# Designing a minibinder for a DUF3718 domain-containing protein

The target is a DUF3718 domain-containing protein from Pseudidiomarina, and the sequence shown may be a single domain of it.

Target sequence: MLLLAAIGTLLPITPVSAQALSGTDELALVFCTYVRDNDSNRLRSKLRAERLRMRDIYSSVRCNDSSLIQFALRHKSYDIGRYIASSVEPEDIQASGDYEWARQHQLLDNPIGQVLRARLTQ

Starting binder, 71 residues: MRRRRGRGTVSDAELEALAEYYRLRRILRRFRDQLPPEVRARIERRIRELEANNREVIAEYRDVFEDMLNQ

Predicted complex (target, then binder):
């Protein structure tokens, strides 16, 4: 009886730990940090190193429940936010609700808002 | 006087420390009661070391990462 309990304890820990610590979680942390820092150059370099485009990760990364564009707006990260807003598909911006979110928070009168208007009205 | 850290200046070493710090906190949050006591104690000690050695960068980026920890 006691031997079966010991064996079962070892097996469940390993598979769950591997899933909980995927590299995707660390990439999100890195991307959110670069957005908070307004560091467009390091974001571009990281995407290149990972062989990713902004469109590949935009819909899956959240920073404190914000999209990358919304997070850039909150932190006034206008260089990286303009880059992101120019790099993602308009469909992904619309699906994240970024324009309406920015409008409701009165965050459209800035360089990111200018890009959002241009991408979504034309 | 130049401050050690300004906007857009997190070092690679600081980012590695943040990543380890939040990875370990997530392990504890999710698996604390499943960890052998000795393993749990080592993780808790490492977290305290990271906090002691990285107080300013942890405080500055707390708003970036605390919600992700709670998921």
């Amino acid at each position: 009886m006691l031997l079966l309990a010991a064996i079962g304890t070892l097996l469940p820990i390993t598979p769950v730990s591997a899933q909980a610590l995927s590299g995707t979680d660390e990439l999100a942390l890195v991307f959110c940090t670069y957005v908070r820092d307004n560091d467009s150059n390091r974001l571009r370099s990281k995407l290149r190193a990972e062989r990713l485009r902004m469109r590949d990760i935009y819909s899956s990364v959240r920073c404190n429940d914000s999209s990358l564009i919304q997070f850039a707006l909150r932190h006034k990260s206008y260089d990286i936010g303009r880059y992101i807003a120019s790099s993602v598909e308009p469909e992904d911006i619309q699906a994240s609700g970024d324009y309406e979110w920015a409008r409701q928070h009165q965050l459209l009168d800035n360089p990111i808002g200018q890009v959002l208007r241009a991408r979504l009205t034309q | 006087m130049r401050r050690r850290r300004g906007r857009g200046t997190v070092s690679d070493a600081e980012l590695e420390a943040l990543a380890e710090y939040y990875r370990l906190r997530r392990i504890l949050r999710r698996f604390r009661d499943q960890l052998p006591p000795e393993v749990r104690a080592r993780i808790e000690r490492r977290i305290r070391e990271l906090e002691a050695n990285n107080r300013e960068v942890i405080a500055e980026y707390r708003d970036v990462f605390e919600d992700m920890l709670n998921q």

The site is mostly helical. On the target, nonpolar Ala28, Leu29, Val30 and Cys32 lie alongside Thr33, Tyr34 and charged Asp25, Glu26, Arg36, Asp37 and Arg42. Asn64, in a loop, and Phe71, Arg74 and His75 complete it. The binder presents two helices and a loop and serves as the first lead.

All structures and binding effects here are computed rather than measured, so they may be mistaken.

## Round 1: L18K

What effect does L18K have on affinity for the target?

Prediction: affinity decreases sharply.

Leu18, in the binder's first helix, only grazes the target's Leu29, yet with lysine no reliable pose emerges. So light a contact does not explain the loss. A charge may be unwelcome near this nonpolar surface, or leucine may support the binder's own fold.

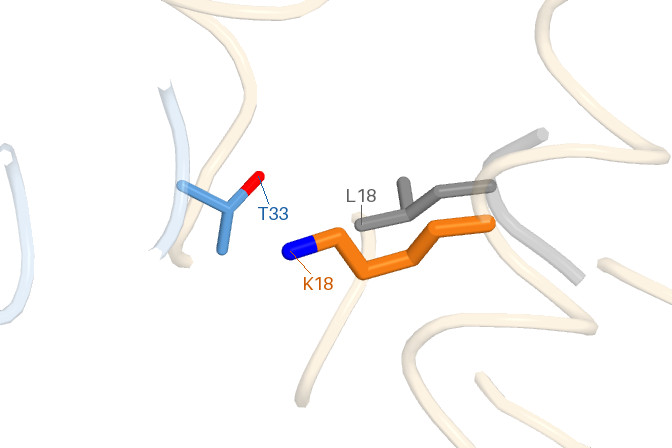
L18K near the target's Thr33, with the old side chain gray, the new one orange and target residues blue. Here and below, any dashes link polar atoms that lie close in one sampled model; the discussion ignores those that don't recur across predictions.

## Round 2: R26K/Y61K/D63T

What is the binding consequence of R26K/Y61K/D63T?

Prediction: greatly reduced binding.

In the current lead, Arg26 forms a salt bridge with the target's Asp25. Binder Tyr61 rests against the target's Thr33, Arg36 and Asp37, hydrogen bonding to the last, while binder Asp63 makes a backbone hydrogen bond with the target's Asn64. The variant has no dependable pose, and blame cannot be assigned to one replacement.

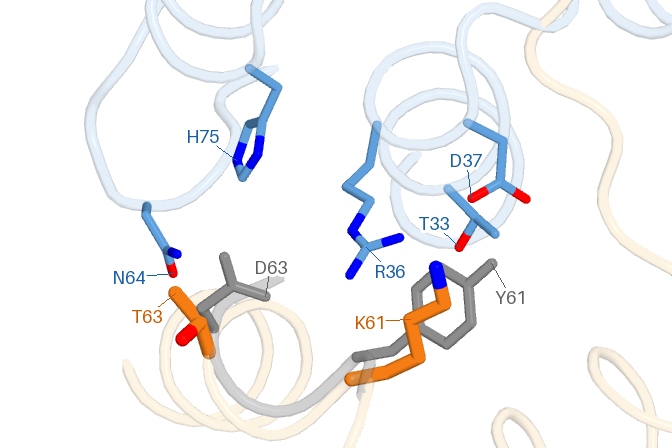
Y61K and D63T laid onto the earlier pose, with target Thr33, Arg36, Asp37, Asn64 and His75.

## Round 3: L15V

Is L15V likely to gain or lose affinity?

Prediction: likely to lose affinity.

Leu15, in the binder's first helix, spans the target's Val30, Thr33 and Tyr34. Valine reaches only Val30, and the pose shifts. The shorter side chain probably cannot fill this patch.

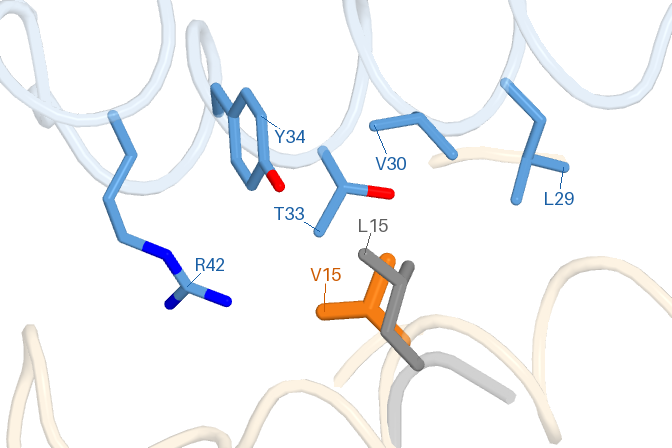
L15V with target Leu29, Val30, Thr33, Tyr34 and Arg42.

## Round 4: V64D

True or false: with V64D, does the binder bind less well than the current lead?

Prediction: true, it binds far less well.

Val64, in the binder's second helix, nestles against the target's Cys32, Arg36 and Phe71. Aspartate leaves no convincing pose. Burying a carboxylate beside cysteine and phenylalanine probably costs more than any attraction to the arginine repays.

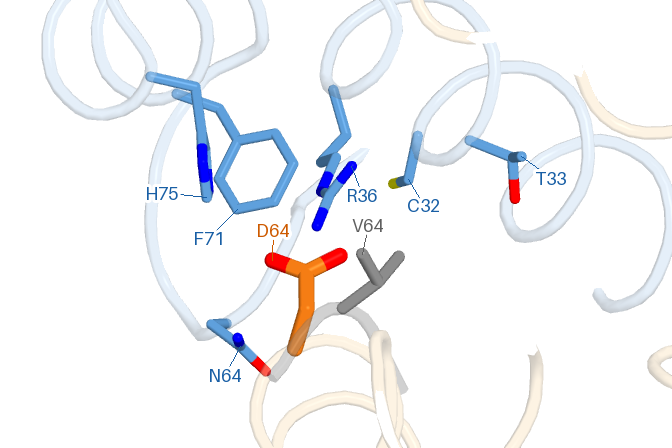
V64D laid onto the earlier pose, with target Cys32, Thr33, Arg36, Asn64, Phe71 and His75.

## Round 5: V10E

Would V10E help or hurt the interaction?

Prediction: it would hurt badly.

Val10, in the binder's loop, leans on the target's Thr33 and makes a backbone hydrogen bond with its Arg42. With glutamate, the binder finds no reliable placement. Lost nonpolar packing, or repulsion from the target's nearby Asp37, could be responsible.

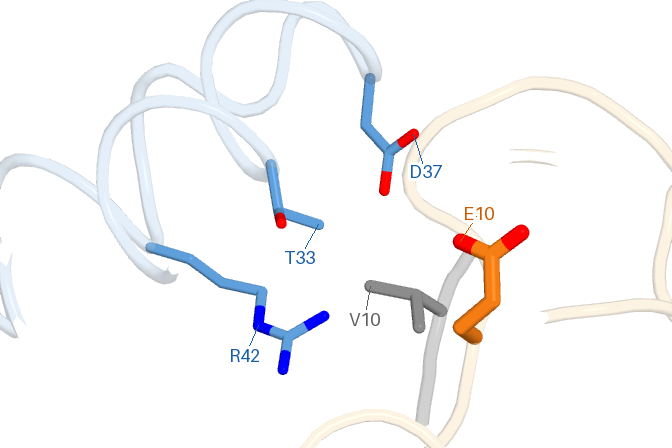
V10E laid onto the earlier pose, with target Thr33, Asp37 and Arg42.

## Round 6: Y61H

Does Y61H weaken or strengthen binding?

Prediction: it weakens binding.

At this second-helix position, histidine keeps tyrosine's contacts with the target's Arg36 and Asp37, hydrogen bond included, but misses Thr33. Binder Glu60 also loses its salt bridge to Arg36. Despite new packing elsewhere, the larger ring seems to cover this surface better.

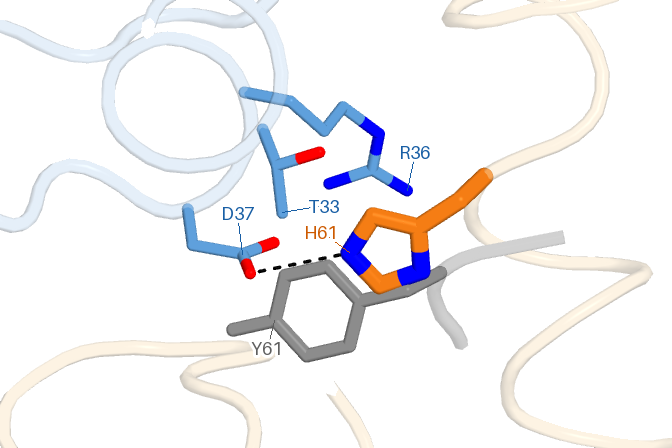
Y61H with target Thr33, Arg36 and Asp37.

## Round 7: Y22M

How does Y22M affect affinity?

Prediction: affinity increases.

Tyr22, in the binder's first helix, only brushes the target's Leu29. Methionine settles against it, although binder Phe65 loses its own contact there. A flexible, nonpolar chain plausibly fits the leucine better in this setting. Y22M is carried forward.

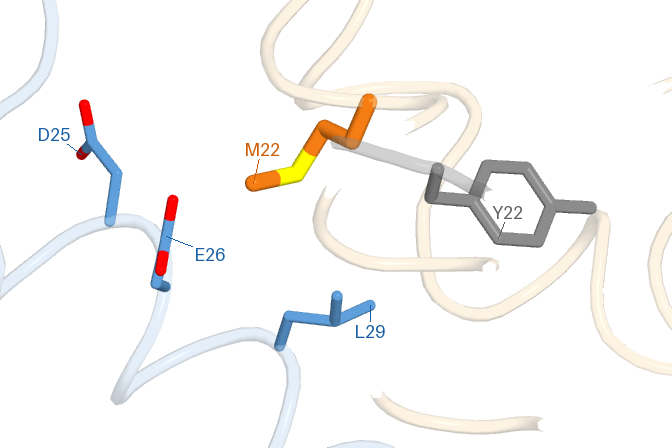
Y22M with target Asp25, Glu26 and Leu29.

## Round 8: R3E

What does R3E mean for binding?

Prediction: essentially unaltered binding.

Neither arginine nor glutamate at this binder loop position holds a lasting contact with the target, which probably explains why reversing the charge matters so little. The current lead stays.

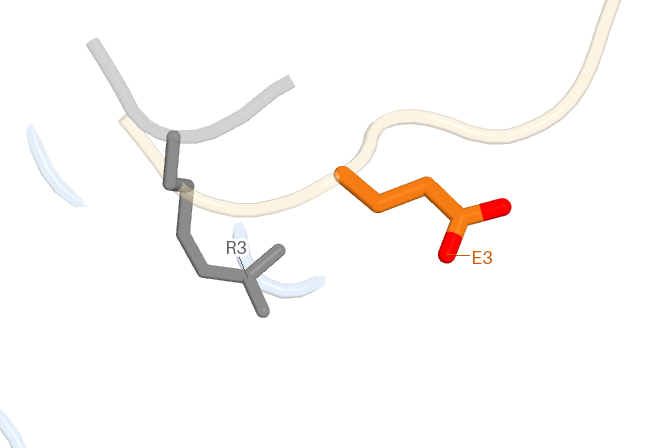
R3E with the old binder laid onto the new pose and no target residue close enough to draw.

## Round 9: F31Y

Is F31Y likely to raise or lower affinity?

Prediction: likely neither; affinity probably holds.

Phe31, in the binder's first helix, touches the target's Ala20, whereas tyrosine has no consistent partner. That peripheral contact appears dispensable. The replacement is not kept.

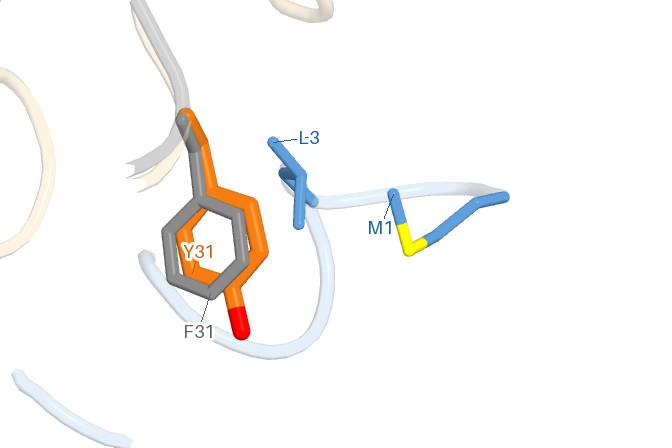
F31Y with the old binder laid onto the new pose, showing target Met1 and Leu3.

## Round 10: L15F

True or false: does L15F leave the binder binding less well than the current lead?

Prediction: true, and by a large margin.

Phenylalanine keeps leucine's contacts with the target's Val30 and Thr33 and adds Leu29, but loses Tyr34. Binder Arg23 and Arg26 also part from the target's Leu21. Since valine loses Tyr34 too, this patch seems to need leucine's particular size and shape.

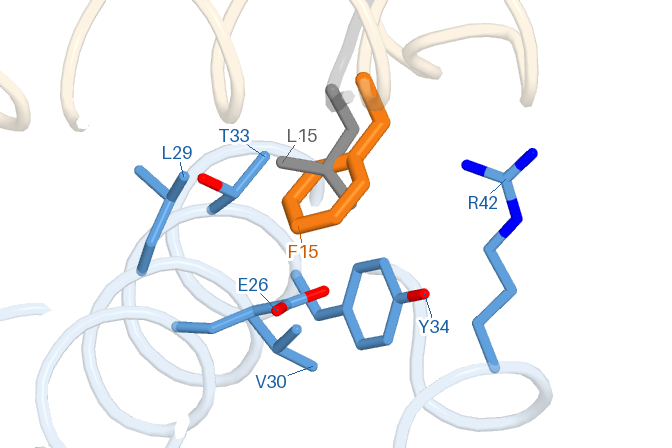
L15F with target Glu26, Leu29, Val30, Thr33, Tyr34 and Arg42.

## Round 11: D63E

Would D63E help or hurt binding?

Prediction: it would help.

In the current lead, second-helix Asp63 hydrogen bonds to the target's His75. Glutamate preserves that bond and also lies against the target's Phe71. Its extra methylene apparently adds packing without sacrificing the polar contact. D63E joins Y22M in the current lead.

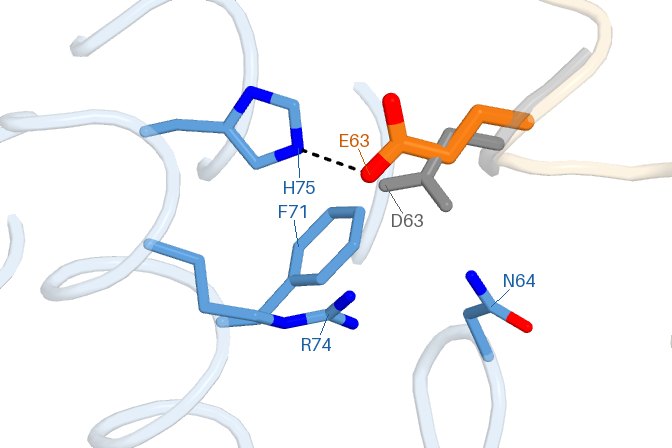
D63E with target Asn64, Phe71, Arg74 and His75.

## Round 12: D12S/R26T/E63I

Does D12S/R26T/E63I weaken or strengthen the interaction?

Prediction: it weakens it greatly.

Binder Asp12 and Arg26 form salt bridges with the target's Arg42 and Asp25, respectively, and binder Glu63 hydrogen bonds to the target's His75. All three charges go, and no credible pose remains. Their combined loss may be the cause, but the individual costs are unknown.

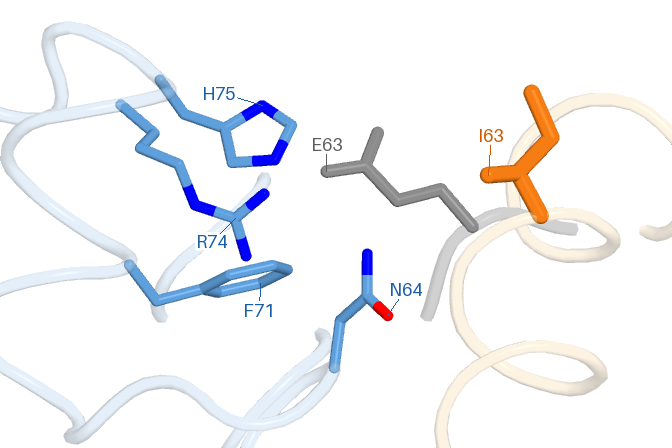
E63I laid onto the earlier pose, with target Asn64, Phe71, Arg74 and His75.

## Round 13: E63D/V64F/M68I

What effect does E63D/V64F/M68I have on affinity?

Prediction: affinity decreases steeply.

All three sit in the binder's second helix. Asp63 loses glutamate's hold on the target's Phe71 and His75. Phe64 gives up valine's packing against the target's Cys32, Arg36 and Phe71, making only a backbone hydrogen bond with its Asn64. Ile68 retains the target's Leu29 but lacks methionine's reach to Ala28 and Cys32. Any of these losses could contribute.

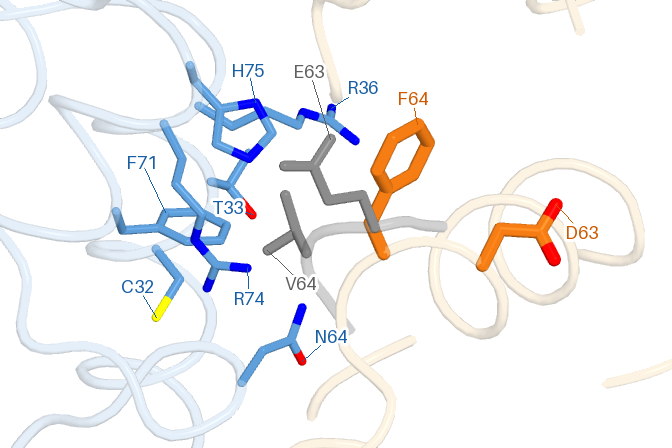
V64F and E63D with target Cys32, Thr33, Arg36, Asn64, Phe71, Arg74 and His75.

## Round 14: A19L/M22Y/D67P

What is the consequence of A19L/M22Y/D67P for binding?

Prediction: enhanced binding.

In the binder's first helix, Ala19 touches only the target's Glu26, while leucine extends to Leu29 and Val30 as well. The restored Tyr22 covers the target's Asp25, Glu26 and Leu29, as methionine does, and adds a hydrogen bond to Asp25. In the second helix, Pro67 keeps aspartate's contact with the target's Asn64.

Fuller nonpolar packing is a plausible reason, though no replacement is tested alone. Tyrosine's different showing in round 7 suggests that position 22 depends on its neighbors. All three are carried forward.

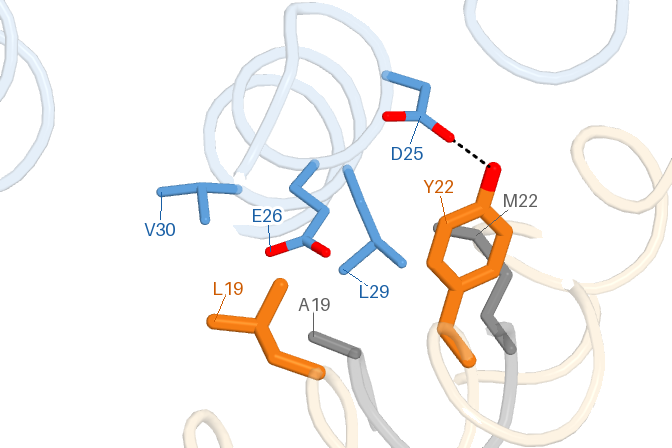
M22Y and A19L with target Asp25, Glu26, Leu29 and Val30.

## Round 15: D12E

Is D12E likely to gain or lose affinity?

Prediction: likely neither; affinity stays about level.

Asp12, in the binder's first helix, forms a salt bridge with the target's Arg42, which the longer glutamate hardly reaches. The bridge therefore seems to contribute little by itself. The current lead keeps aspartate.

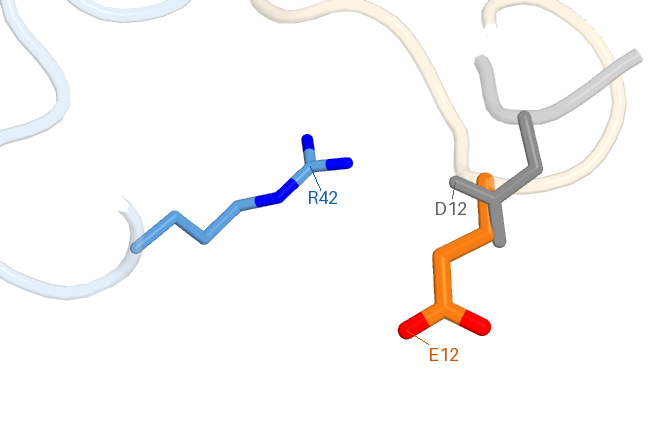
D12E with target Arg42.

## Round 16: D12Y

True or false: with D12Y, does binding fall below that of the current lead?

Prediction: false; it binds about as well.

Tyrosine trades the salt bridge for packing against the target's Arg42, and binder Tyr61 gains a hydrogen bond to the target's Arg36. Aromatic rings often lie well against arginine, which may offset the lost charge. The current lead is unchanged.

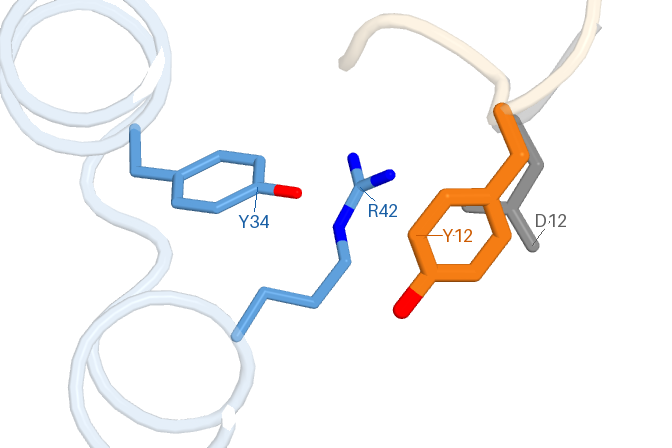
D12Y with target Tyr34 and Arg42.

## Round 17: D12N/Y22N/V64L

Would D12N/Y22N/V64L help or hurt the interaction?

Prediction: it would hurt considerably.

Binder Asn12 hydrogen bonds to the target's Arg42 in place of the salt bridge. Binder Asn22 keeps the target's Leu29 but loses Asp25 and Glu26. Binder Leu64 retains the target's Arg36 and gains a backbone hydrogen bond with its Asn64, but leaves Cys32 and Phe71. The pose shifts. Given the tolerance at position 12, the other two replacements are likelier causes, though neither is isolated.

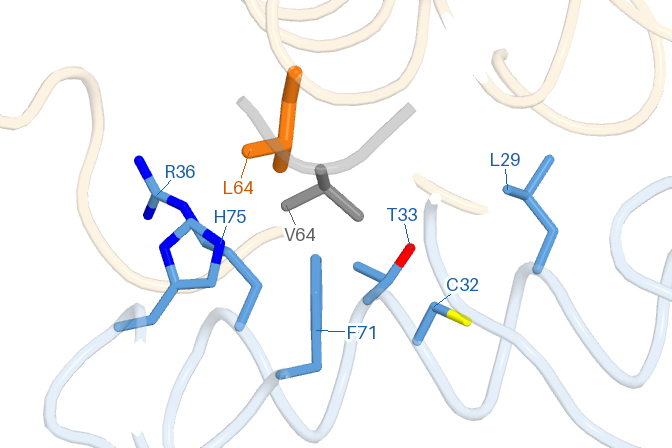
V64L with target Leu29, Cys32, Thr33, Arg36, Phe71 and His75.

## The final design: A19L/D63E/D67P

The best design is the lead from round 14, with position 22 back at its original tyrosine. It is predicted to bind far better than the start, and its interface is modelled with confidence.

Final sequence: MRRRRGRGTVSDAELEALLEYYRLRRILRRFRDQLPPEVRARIERRIRELEANNREVIAEYREVFEPMLNQ

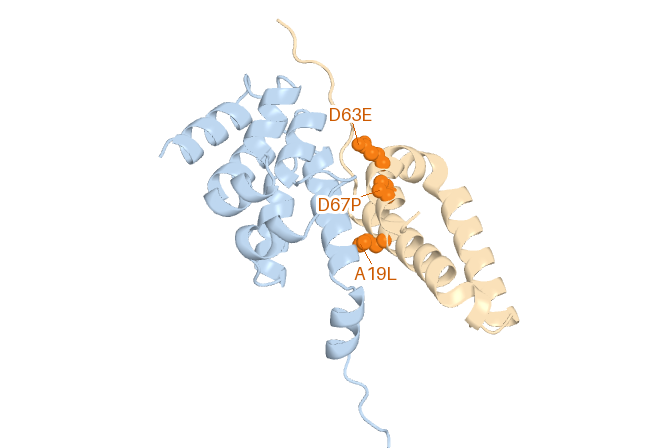
The final complex, with the target pale blue, the binder pale orange and side chains that differ from the start as orange spheres.

## What this target wants

The predictions favor closely fitted nonpolar side chains on the binder: Val10 on the target's Thr33, Leu15 on Val30 and Tyr34, and Val64 among Cys32, Arg36 and Phe71. Binder Leu19, Phe65 and Met68 surround the target's Leu29, though none is tested alone. Position 22 takes methionine or, alongside Leu19 and Pro67, tyrosine.

They also favor binder side chains that combine packing with a hydrogen bond: Tyr61 at the target's Asp37, and Glu63 reaching Phe71 and His75. Binder Arg23, Arg26 and Glu60 pair with the target's Glu26, Asp25 and Arg36, respectively, but their separate worth is unknown. Binder positions 3, 12 and 31 tolerate the single replacements tried.

The predictions argue against acids at binder positions 10 and 64, lysine at 18, valine or phenylalanine at 15, and histidine at 61. Bulkier residues at 64 also look risky, although they appear only in combination with other replacements.